A small helical binder for the YopX protein domain-containing protein has to cover a site of mixed chemistry, where aromatic and aliphatic side chains on short helices and strands lie beside polar groups and an N-terminal loop. The problem is to shield the oily surface from water without crowding it or leaving a buried polar group with no partner. All structures and outcomes here come from a structural model, so they are plausible predictions that no experiment has checked.

Target sequence: MVVPKFRAWDTFDEDMVNDIFFSWQDCGYESLNECLSDERWKFMQSTGKMDSTGQVEVYAGDILYYPDQDEDNYGIIKFDEDTLALVLDNGYERFVYGDYGMGKVIGNIYQNKDLVDYILGGRK

Starting binder: SEMEEEVLKLIEEFAKEFGIEVPEELIQALIEYVKENGLTEESIREVKKELFNYAIAEYLASQ

The predicted pose of the binder on its target:
Amino acid sequence: MVVPKFRAWDTFDEDMVNDIFFSWQDCGYESLNECLSDERWKFMQSTGKMDSTGQVEVYAGDILYYPDQDEDNYGIIKFDEDTLALVLDNGYERFVYGDYGMGKVIGNIYQNKDLVDYILGGRK
Amino acid sequence: SEMEEEVLKLIEEFAKEFGIEVPEELIQALIEYVKENGLTEESIREVKKELFNYAIAEYLASQ
């Protein structure tokens, strides 16, 4: 049985949490639904794949850098609800992650908002 | 075994605290994991992390 792996962005403390259970246990939640429905936490599922360095696990919300023919390219890992697949969105197109060459994780959508703006609409 | 009983206790406490039902397949996988790695602070931490990941996945699937 394969259980998905998650991390969470803590919008209150502005910190990325990999040990979710232990980080919020002190918050006094009375039920699982109370915790999971709290907008404080933004959950991101792991792709189960490592980045091009082989050392960093890739999660939804990660920003990948991949050079192509002397051009710097960037994309954001997203879960596509229509296809139920993890995709790489470079601001122009989306393609299934894992069908294209590897990229290097350089940041994420919560800690690198200027880069997100550049990728999704600021390149003009 | 003593390891099995401790893992089952951890799972029961987790399920009760968070109001979820843990499938038998996951229970057996966690028992086997602890048997292979020993009952340590680290293996208990990994069991808890796996249980919580399962809970997140079940919650998100229900939305």

The binder has 63 residues in three helices, with helix 3 lying across the site. Each trial makes one or two swaps, always in the binder, and is compared with the current lead, the best design up to that point.

Trial 1 is Y54M/Y59S, on helix 3. Binder Y54 rests against target M1, and binder Y59 against target N33, L36 and S37. As a variant of the current lead, this is predicted to be a far weaker binder. It finds no reliable placement, so its contacts are unknown. Losing two broad rings probably removes useful packing, though the cost cannot be divided between them.

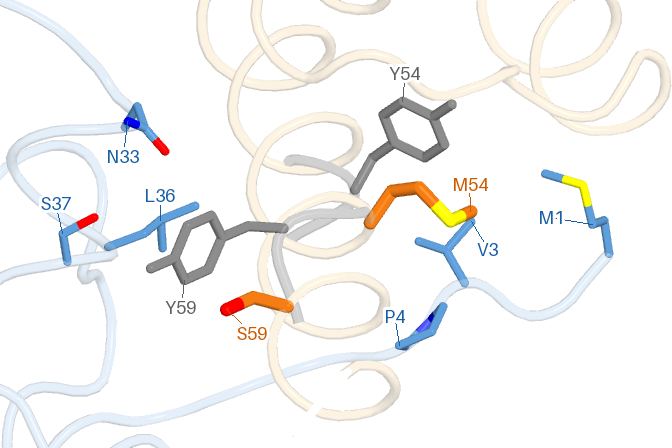
Y54M/Y59S beside target M1, N33, L36 and S37, with old side chains in gray, new ones in orange and target residues in blue. Dashes in these pictures mark polar contacts in a single prediction; the text follows the consensus of the predictions, so the two can differ.

Trial 2 is R45K/A55L. Binder R45 forms a salt bridge with target D19 and touches target F22, while binder A55 only grazes target L32 and L36. Carrying these swaps, the binder is expected to attach less firmly. The lysine keeps only target F22, and the leucine meets target L32. Binder K49 also loses its salt bridge to target D19, and binder E50 leaves target V3, which suggests that helix 3 shifts.

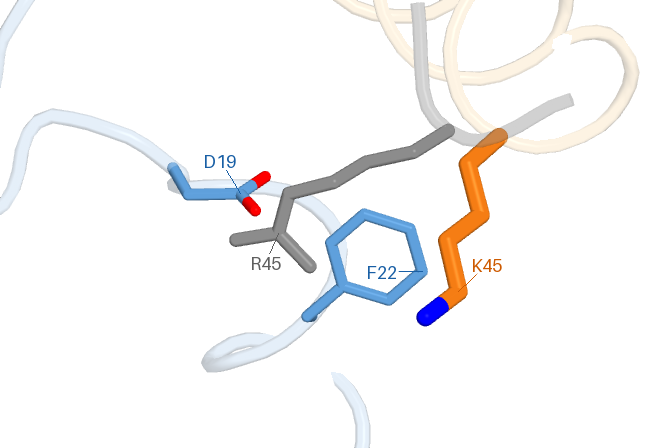
R45K with target D19 and F22.

Trial 3, Y54F/I56R, changes the tyrosine on target M1 and the isoleucine against target F6 and F43. Modelled binding deteriorates sharply, and no dependable bound arrangement emerges. Burying a charge in a nonpolar patch is a likely cause, although removal of the tyrosine hydroxyl may contribute.

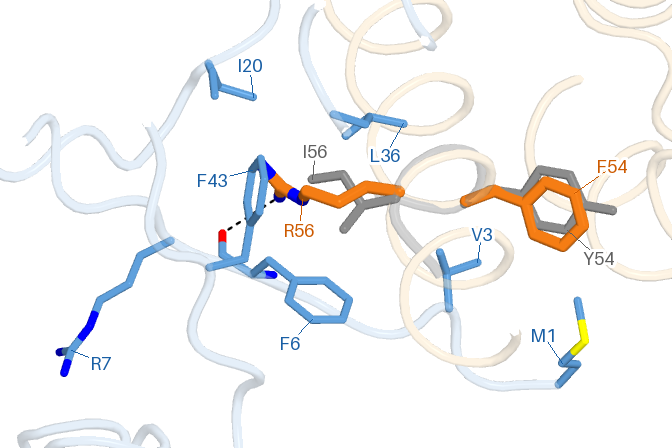
Y54F/I56R with target M1, V3, F6 and F43.

Trial 4 makes the single swap Y54R, again at the ring that covers target M1. The variant is a weaker predicted binder, and its position on the target is uncertain. Here the loss belongs to one position. A flexible, charged arginine is presumably a poor substitute for an aromatic face next to methionine.

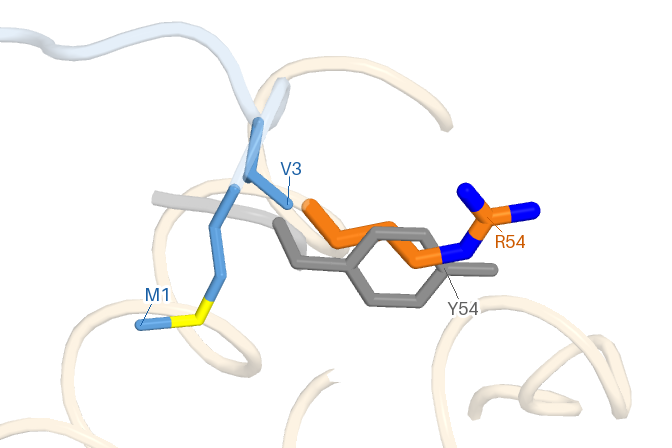
Y54R with target M1 and V3.

Trial 5 is A55F/I56W. The alanine lies just within reach of target L32 and L36, and the isoleucine sits on target F6 and F43. With both swaps, the binder is expected to hold far less firmly. The model cannot place it with confidence. Both new residues are hydrophobic, so size is the likelier trouble: two adjacent large rings may keep helix 3 from seating.

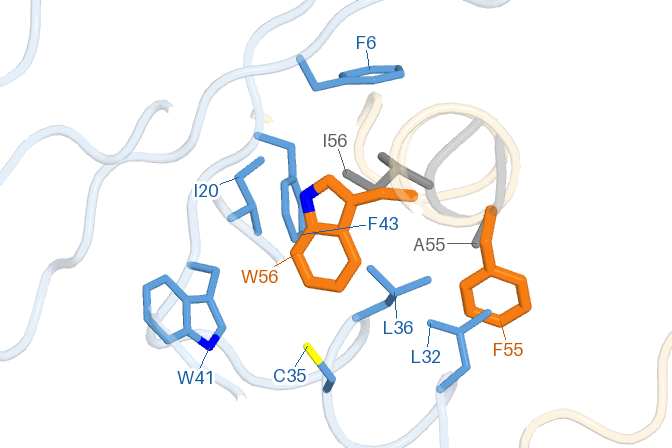
A55F/I56W laid onto the earlier design's pose, with target F6, L32, L36 and F43.

Trial 6 is F18M/K49E. Binder F18, on helix 1, touches target F21, W24 and L32, and binder K49 pairs with target D19. Predicted binding improves, and this variant becomes the current lead. The methionine keeps only target L32, while the glutamate lies against target F21, close to the like charge of target D19. These contacts do not readily explain the gain, since an attraction has become a potential repulsion, and neither swap can take the credit alone.

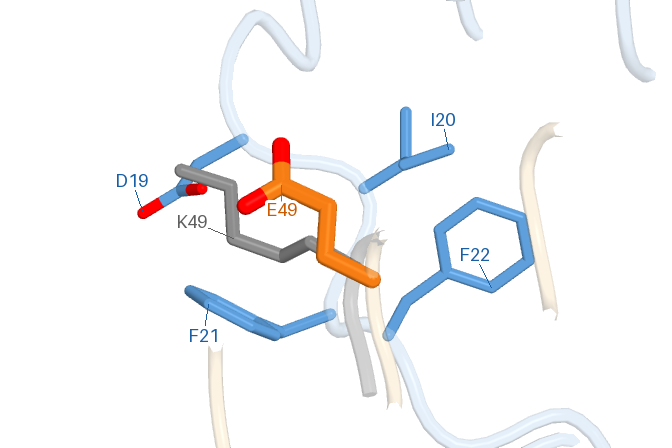
K49E with target D19, I20, F21 and F22.

Trial 7 is E17T/L26M. Binder E17, on helix 1, brushes target W24 and Q25, and binder L26, on helix 2, touches target V3. The result is computed to be a much weaker binder, with no trustworthy pose. Threonine branches near the backbone and suits helices less well than glutamate, while methionine is more flexible than leucine. Either change could loosen the fit.

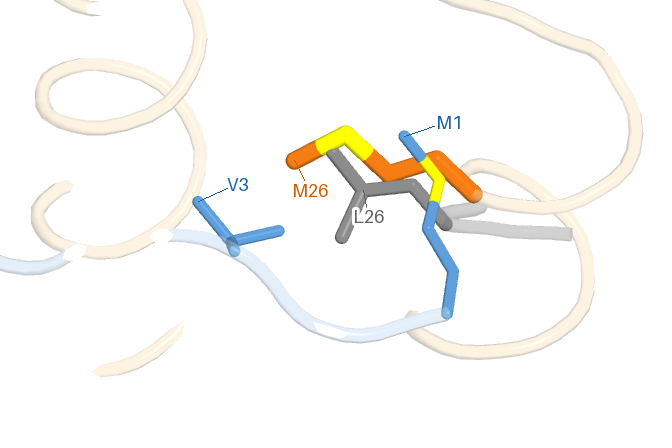
L26M with target M1 and V3.

Trial 8, M18R/E49N, replaces the methionine on target L32 and the glutamate beside target F21 and D19. The binder is predicted to attach less firmly. The arginine still touches target L32, the asparagine hydrogen-bonds to target D19, and binder I56 gains target L36. Those additions may not repay the cost of putting a charge by a leucine and giving up the glutamate's packing on target F21.

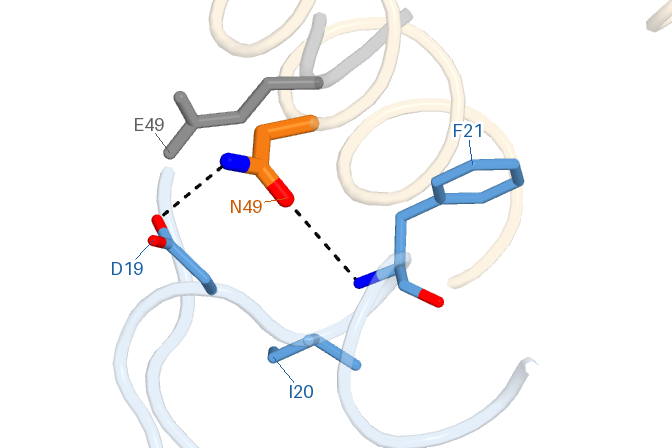
E49N with target D19, I20 and F21.

Trial 9 is R45Y/Y59R. In the current lead, binder R45 lies on target F21, and binder Y59 on target L36 and S37. Computed binding deteriorates. The new tyrosine keeps target F21 and hydrogen-bonds to target D19, and the arginine meets target L32 and L36. Helix 1 gains contact with target F21 and W24, but binder N53 loses its hydrogen bond to the backbone of target F6, and binder I56 leaves target F43. The binder may be tipping away from the target's strands.

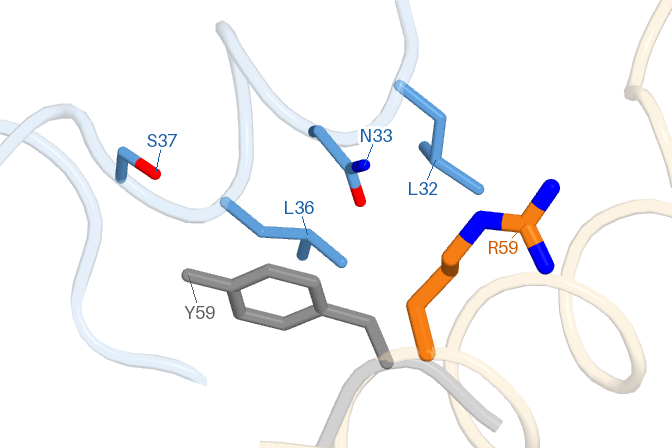
Y59R with target L32, N33, L36 and S37.

Trial 10 is L10K/E50T. Binder L10, on helix 1, has no lasting contact with the target, and binder E50, on helix 3, touches target V3. This variant is a stronger predicted binder, and both swaps enter the current lead. The lysine stays clear of the target and the threonine keeps the same partner. A small, uncharged side chain may suit a valine neighbour better, but an indirect effect of the lysine cannot be excluded.

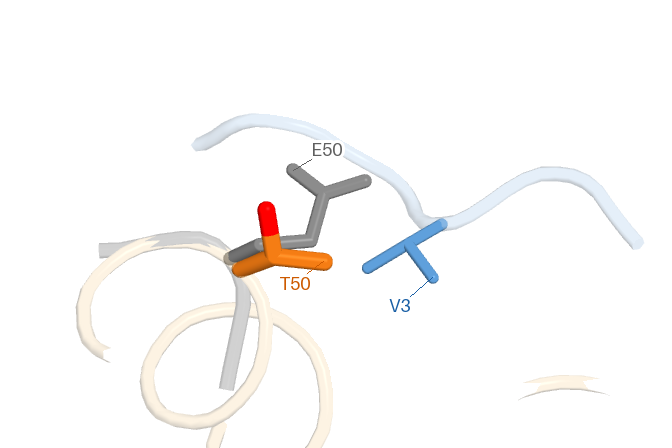
E50T with target V3.

Trial 11 is A57Y/Y59I, toward the end of helix 3. The alanine sits on target P4 and F6, and the original tyrosine on target L36 and S37. So altered, the binder is expected to attach much less firmly. Binder Y57 keeps the alanine's partners, and binder I59 meets target L32, N33 and L36. Other contacts appear, including a hydrogen bond from binder Q63 to target S37, but binder E49 leaves target F21 and binder L60 leaves target F6. The new shapes probably reseat the helix at the expense of those rings.

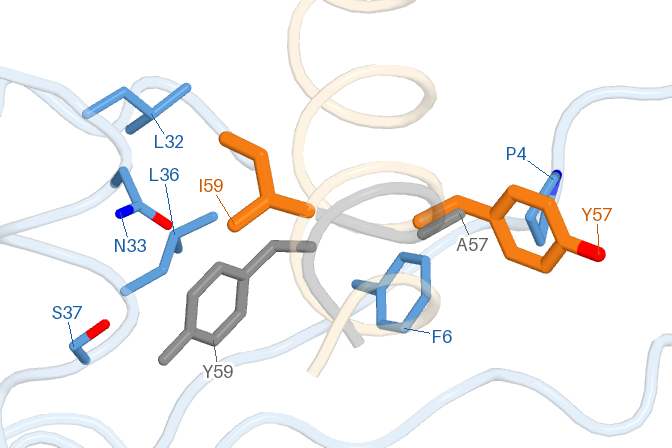
A57Y/Y59I with target P4, F6, L32, N33 and L36.

Trial 12, M18F/R45M, changes the methionine on target L32 and the arginine on target F21. Modelled binding improves, so the current lead takes both swaps and regains its original F18. Each new residue keeps its predecessor's partner. Binder F52 picks up target W24, although binder N53 loses its hydrogen bond to the backbone of target F6. Better nonpolar packing is a reasonable inference for the pair: phenylalanine offers a rigid face, and methionine offers reach without charge.

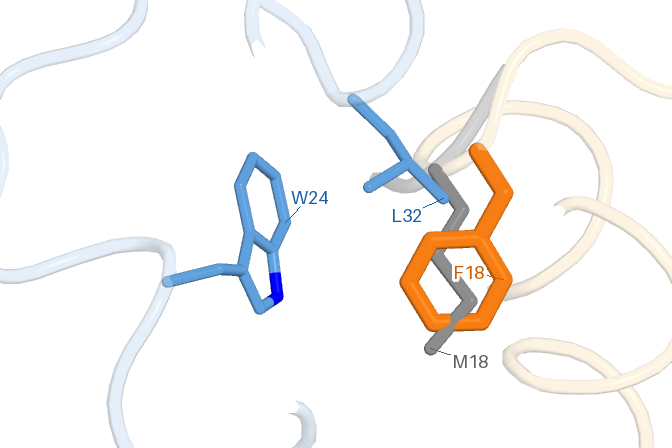
M18F with target W24 and L32.

Trial 13 is E17F/F18N. Binder E17 now hydrogen-bonds to target Q25, and binder F18 covers target L32. The variant is predicted to be a far weaker binder. The new phenylalanine touches target S31, while the asparagine contacts target L32 and hydrogen-bonds to its backbone. Binder N53 recovers its bond to target F6, but binder E49 leaves target F21. Reversing the polar and oily positions on helix 1 seems to mismatch the surface opposite.

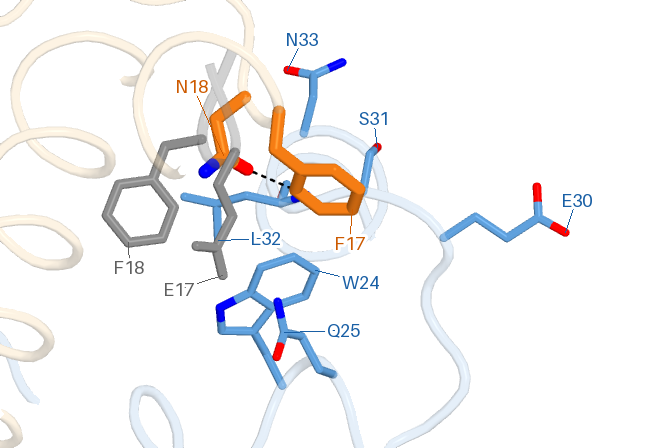
E17F/F18N with target W24, Q25, S31 and L32.

Trial 14, Y59E/L60R, replaces the tyrosine on target L36 and S37 and the leucine on target F6. Carrying these swaps, the binder is modelled as holding far less firmly. The glutamate retains only target L36, and the arginine still touches target F6. Both partners are nonpolar, so the new charges probably lose some hydration with little in return.

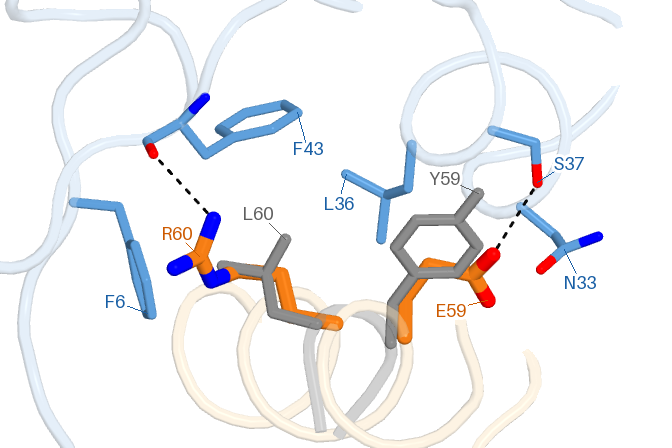
Y59E/L60R with target F6, L36, S37 and F43.

Trial 15 is E17D/L26E. Binder E17 bonds to target Q25, and binder L26 now spans target M1 and V3. Predicted binding deteriorates greatly. Neither new residue keeps a stable contact, and binder P23 and E25 both release target M1. Binder L30 reaches that methionine instead, and binder L60 gains target F43. Aspartate may be too short for the hydrogen bond, while a charge on helix 2 probably disturbs the hold on the target's oily N-terminal residues.

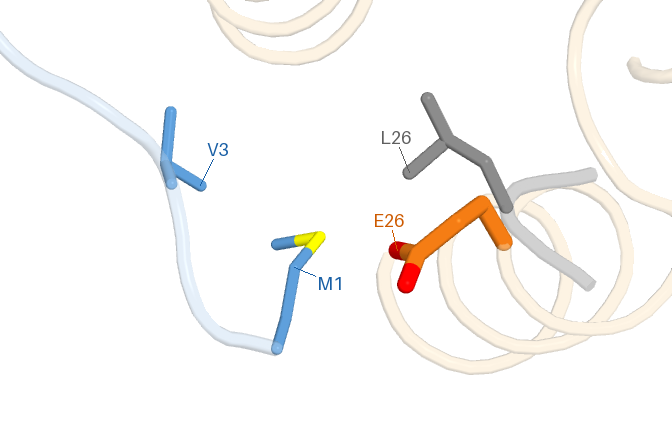
L26E with target M1 and V3.

Trial 16 is E17Q alone, at the glutamate bonded to target Q25. As a variant of the current lead, it is computed to be a weaker binder. The glutamine makes no persistent contact, binder N53 leaves target F6, and binder L60 gains target F43. Because glutamine and glutamate are nearly the same size, the charged carboxylate, a stronger hydrogen-bond acceptor, is probably what matters.

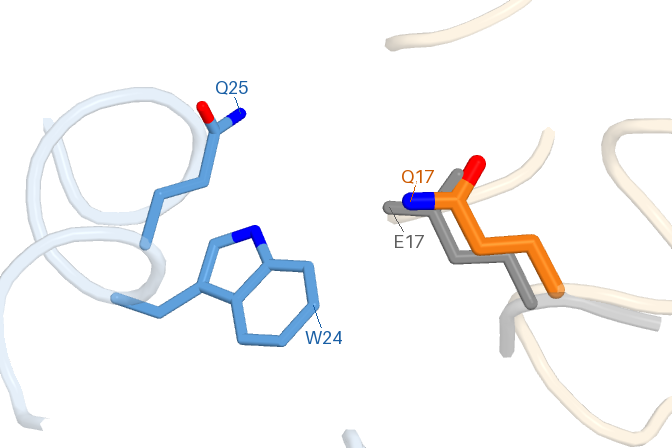
E17Q with target W24 and Q25.

Trial 17, L26Y/Y59L, exchanges the leucine on target M1 and V3 with the tyrosine on target L36 and S37. The binder is expected to attach much less firmly. The new tyrosine touches only target M1, which binder P23 and E25 abandon. The new leucine meets target L32, N33 and L36, while binder L60 and Q63 gain target L36 and S37, respectively. Composition is unchanged, so the loss likely reflects where each shape sits.

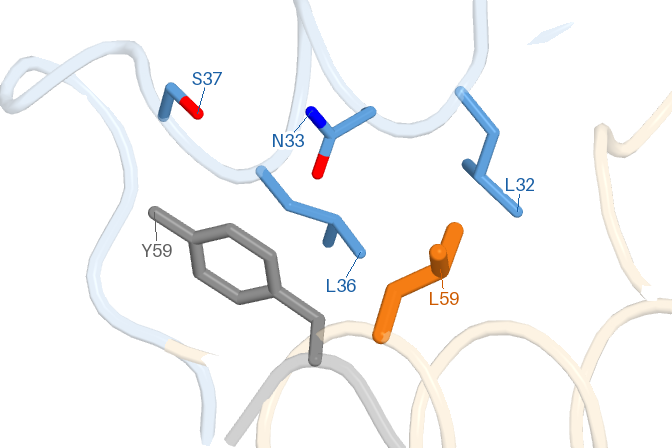
Y59L with target L32, N33, L36 and S37.

Trial 18 is A57M, at the alanine facing target P4 and F6. Modelled binding improves, and the swap joins the current lead. The methionine has the same partners and presumably fills the space beside them more completely. Its flexible chain may adapt where the tyrosine of trial 11 could not, though that trial also changes binder Y59.

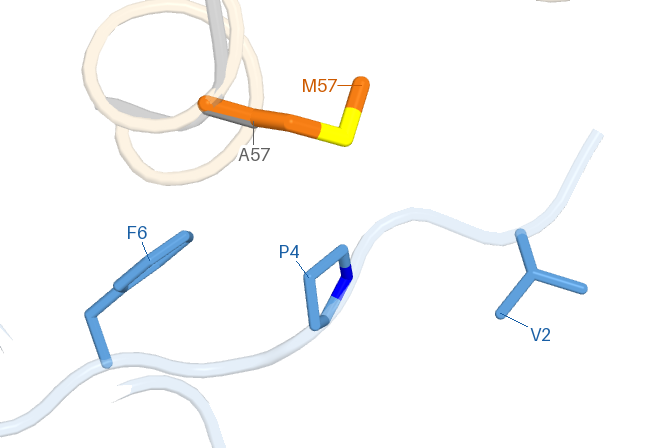
A57M with target V2, P4 and F6.

The best design overall is that of trial 18, which carries L10K/R45M/K49E/E50T/A57M relative to the start and is predicted to bind far more strongly.

Final binder: SEMEEEVLKKIEEFAKEFGIEVPEELIQALIEYVKENGLTEESIMEVKETLFNYAIMEYLASQ

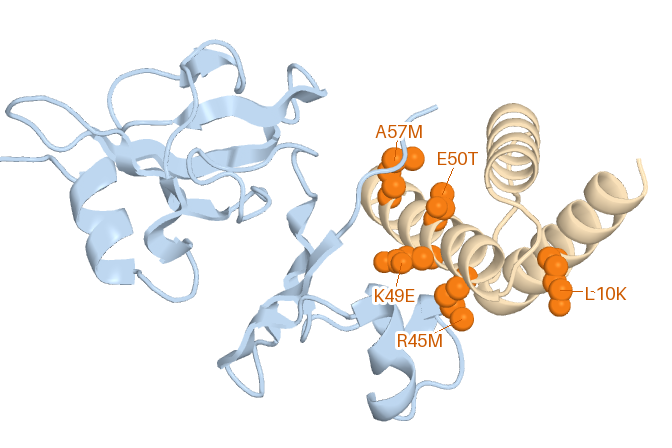
The final complex, with the target in pale blue, the binder in pale orange and the side chains that differ from the start as orange spheres.

The predictions favor a largely nonpolar, carefully sized face on helix 3. Binder F52 covers target I20, F21, W24 and L32, while binder N53, I56, M57 and L60 surround target F6. Methionine at binder position 57 is the one gain traced to a single swap. Tyrosines are favored on either side, binder Y54 at target M1 and V3 and binder Y59 at target L36 and S37, although the latter is only ever changed in paired swaps. Binder M45, K48 and E49 lie on target F21, and the small binder T50 on target V3. The starting salt bridges to target D19 appear dispensable.

On helix 1, the predictions favor glutamate at position 17, near target Q25, and phenylalanine at position 18, against target L32. On helix 2 they favor leucine at position 26, which helps binder P23 and E25 hold the target's N-terminus. They argue against charge at binder positions 18, 26, 54, 56, 59 and 60, against large rings at both 55 and 56, and against trading nonpolar packing for an extra hydrogen bond.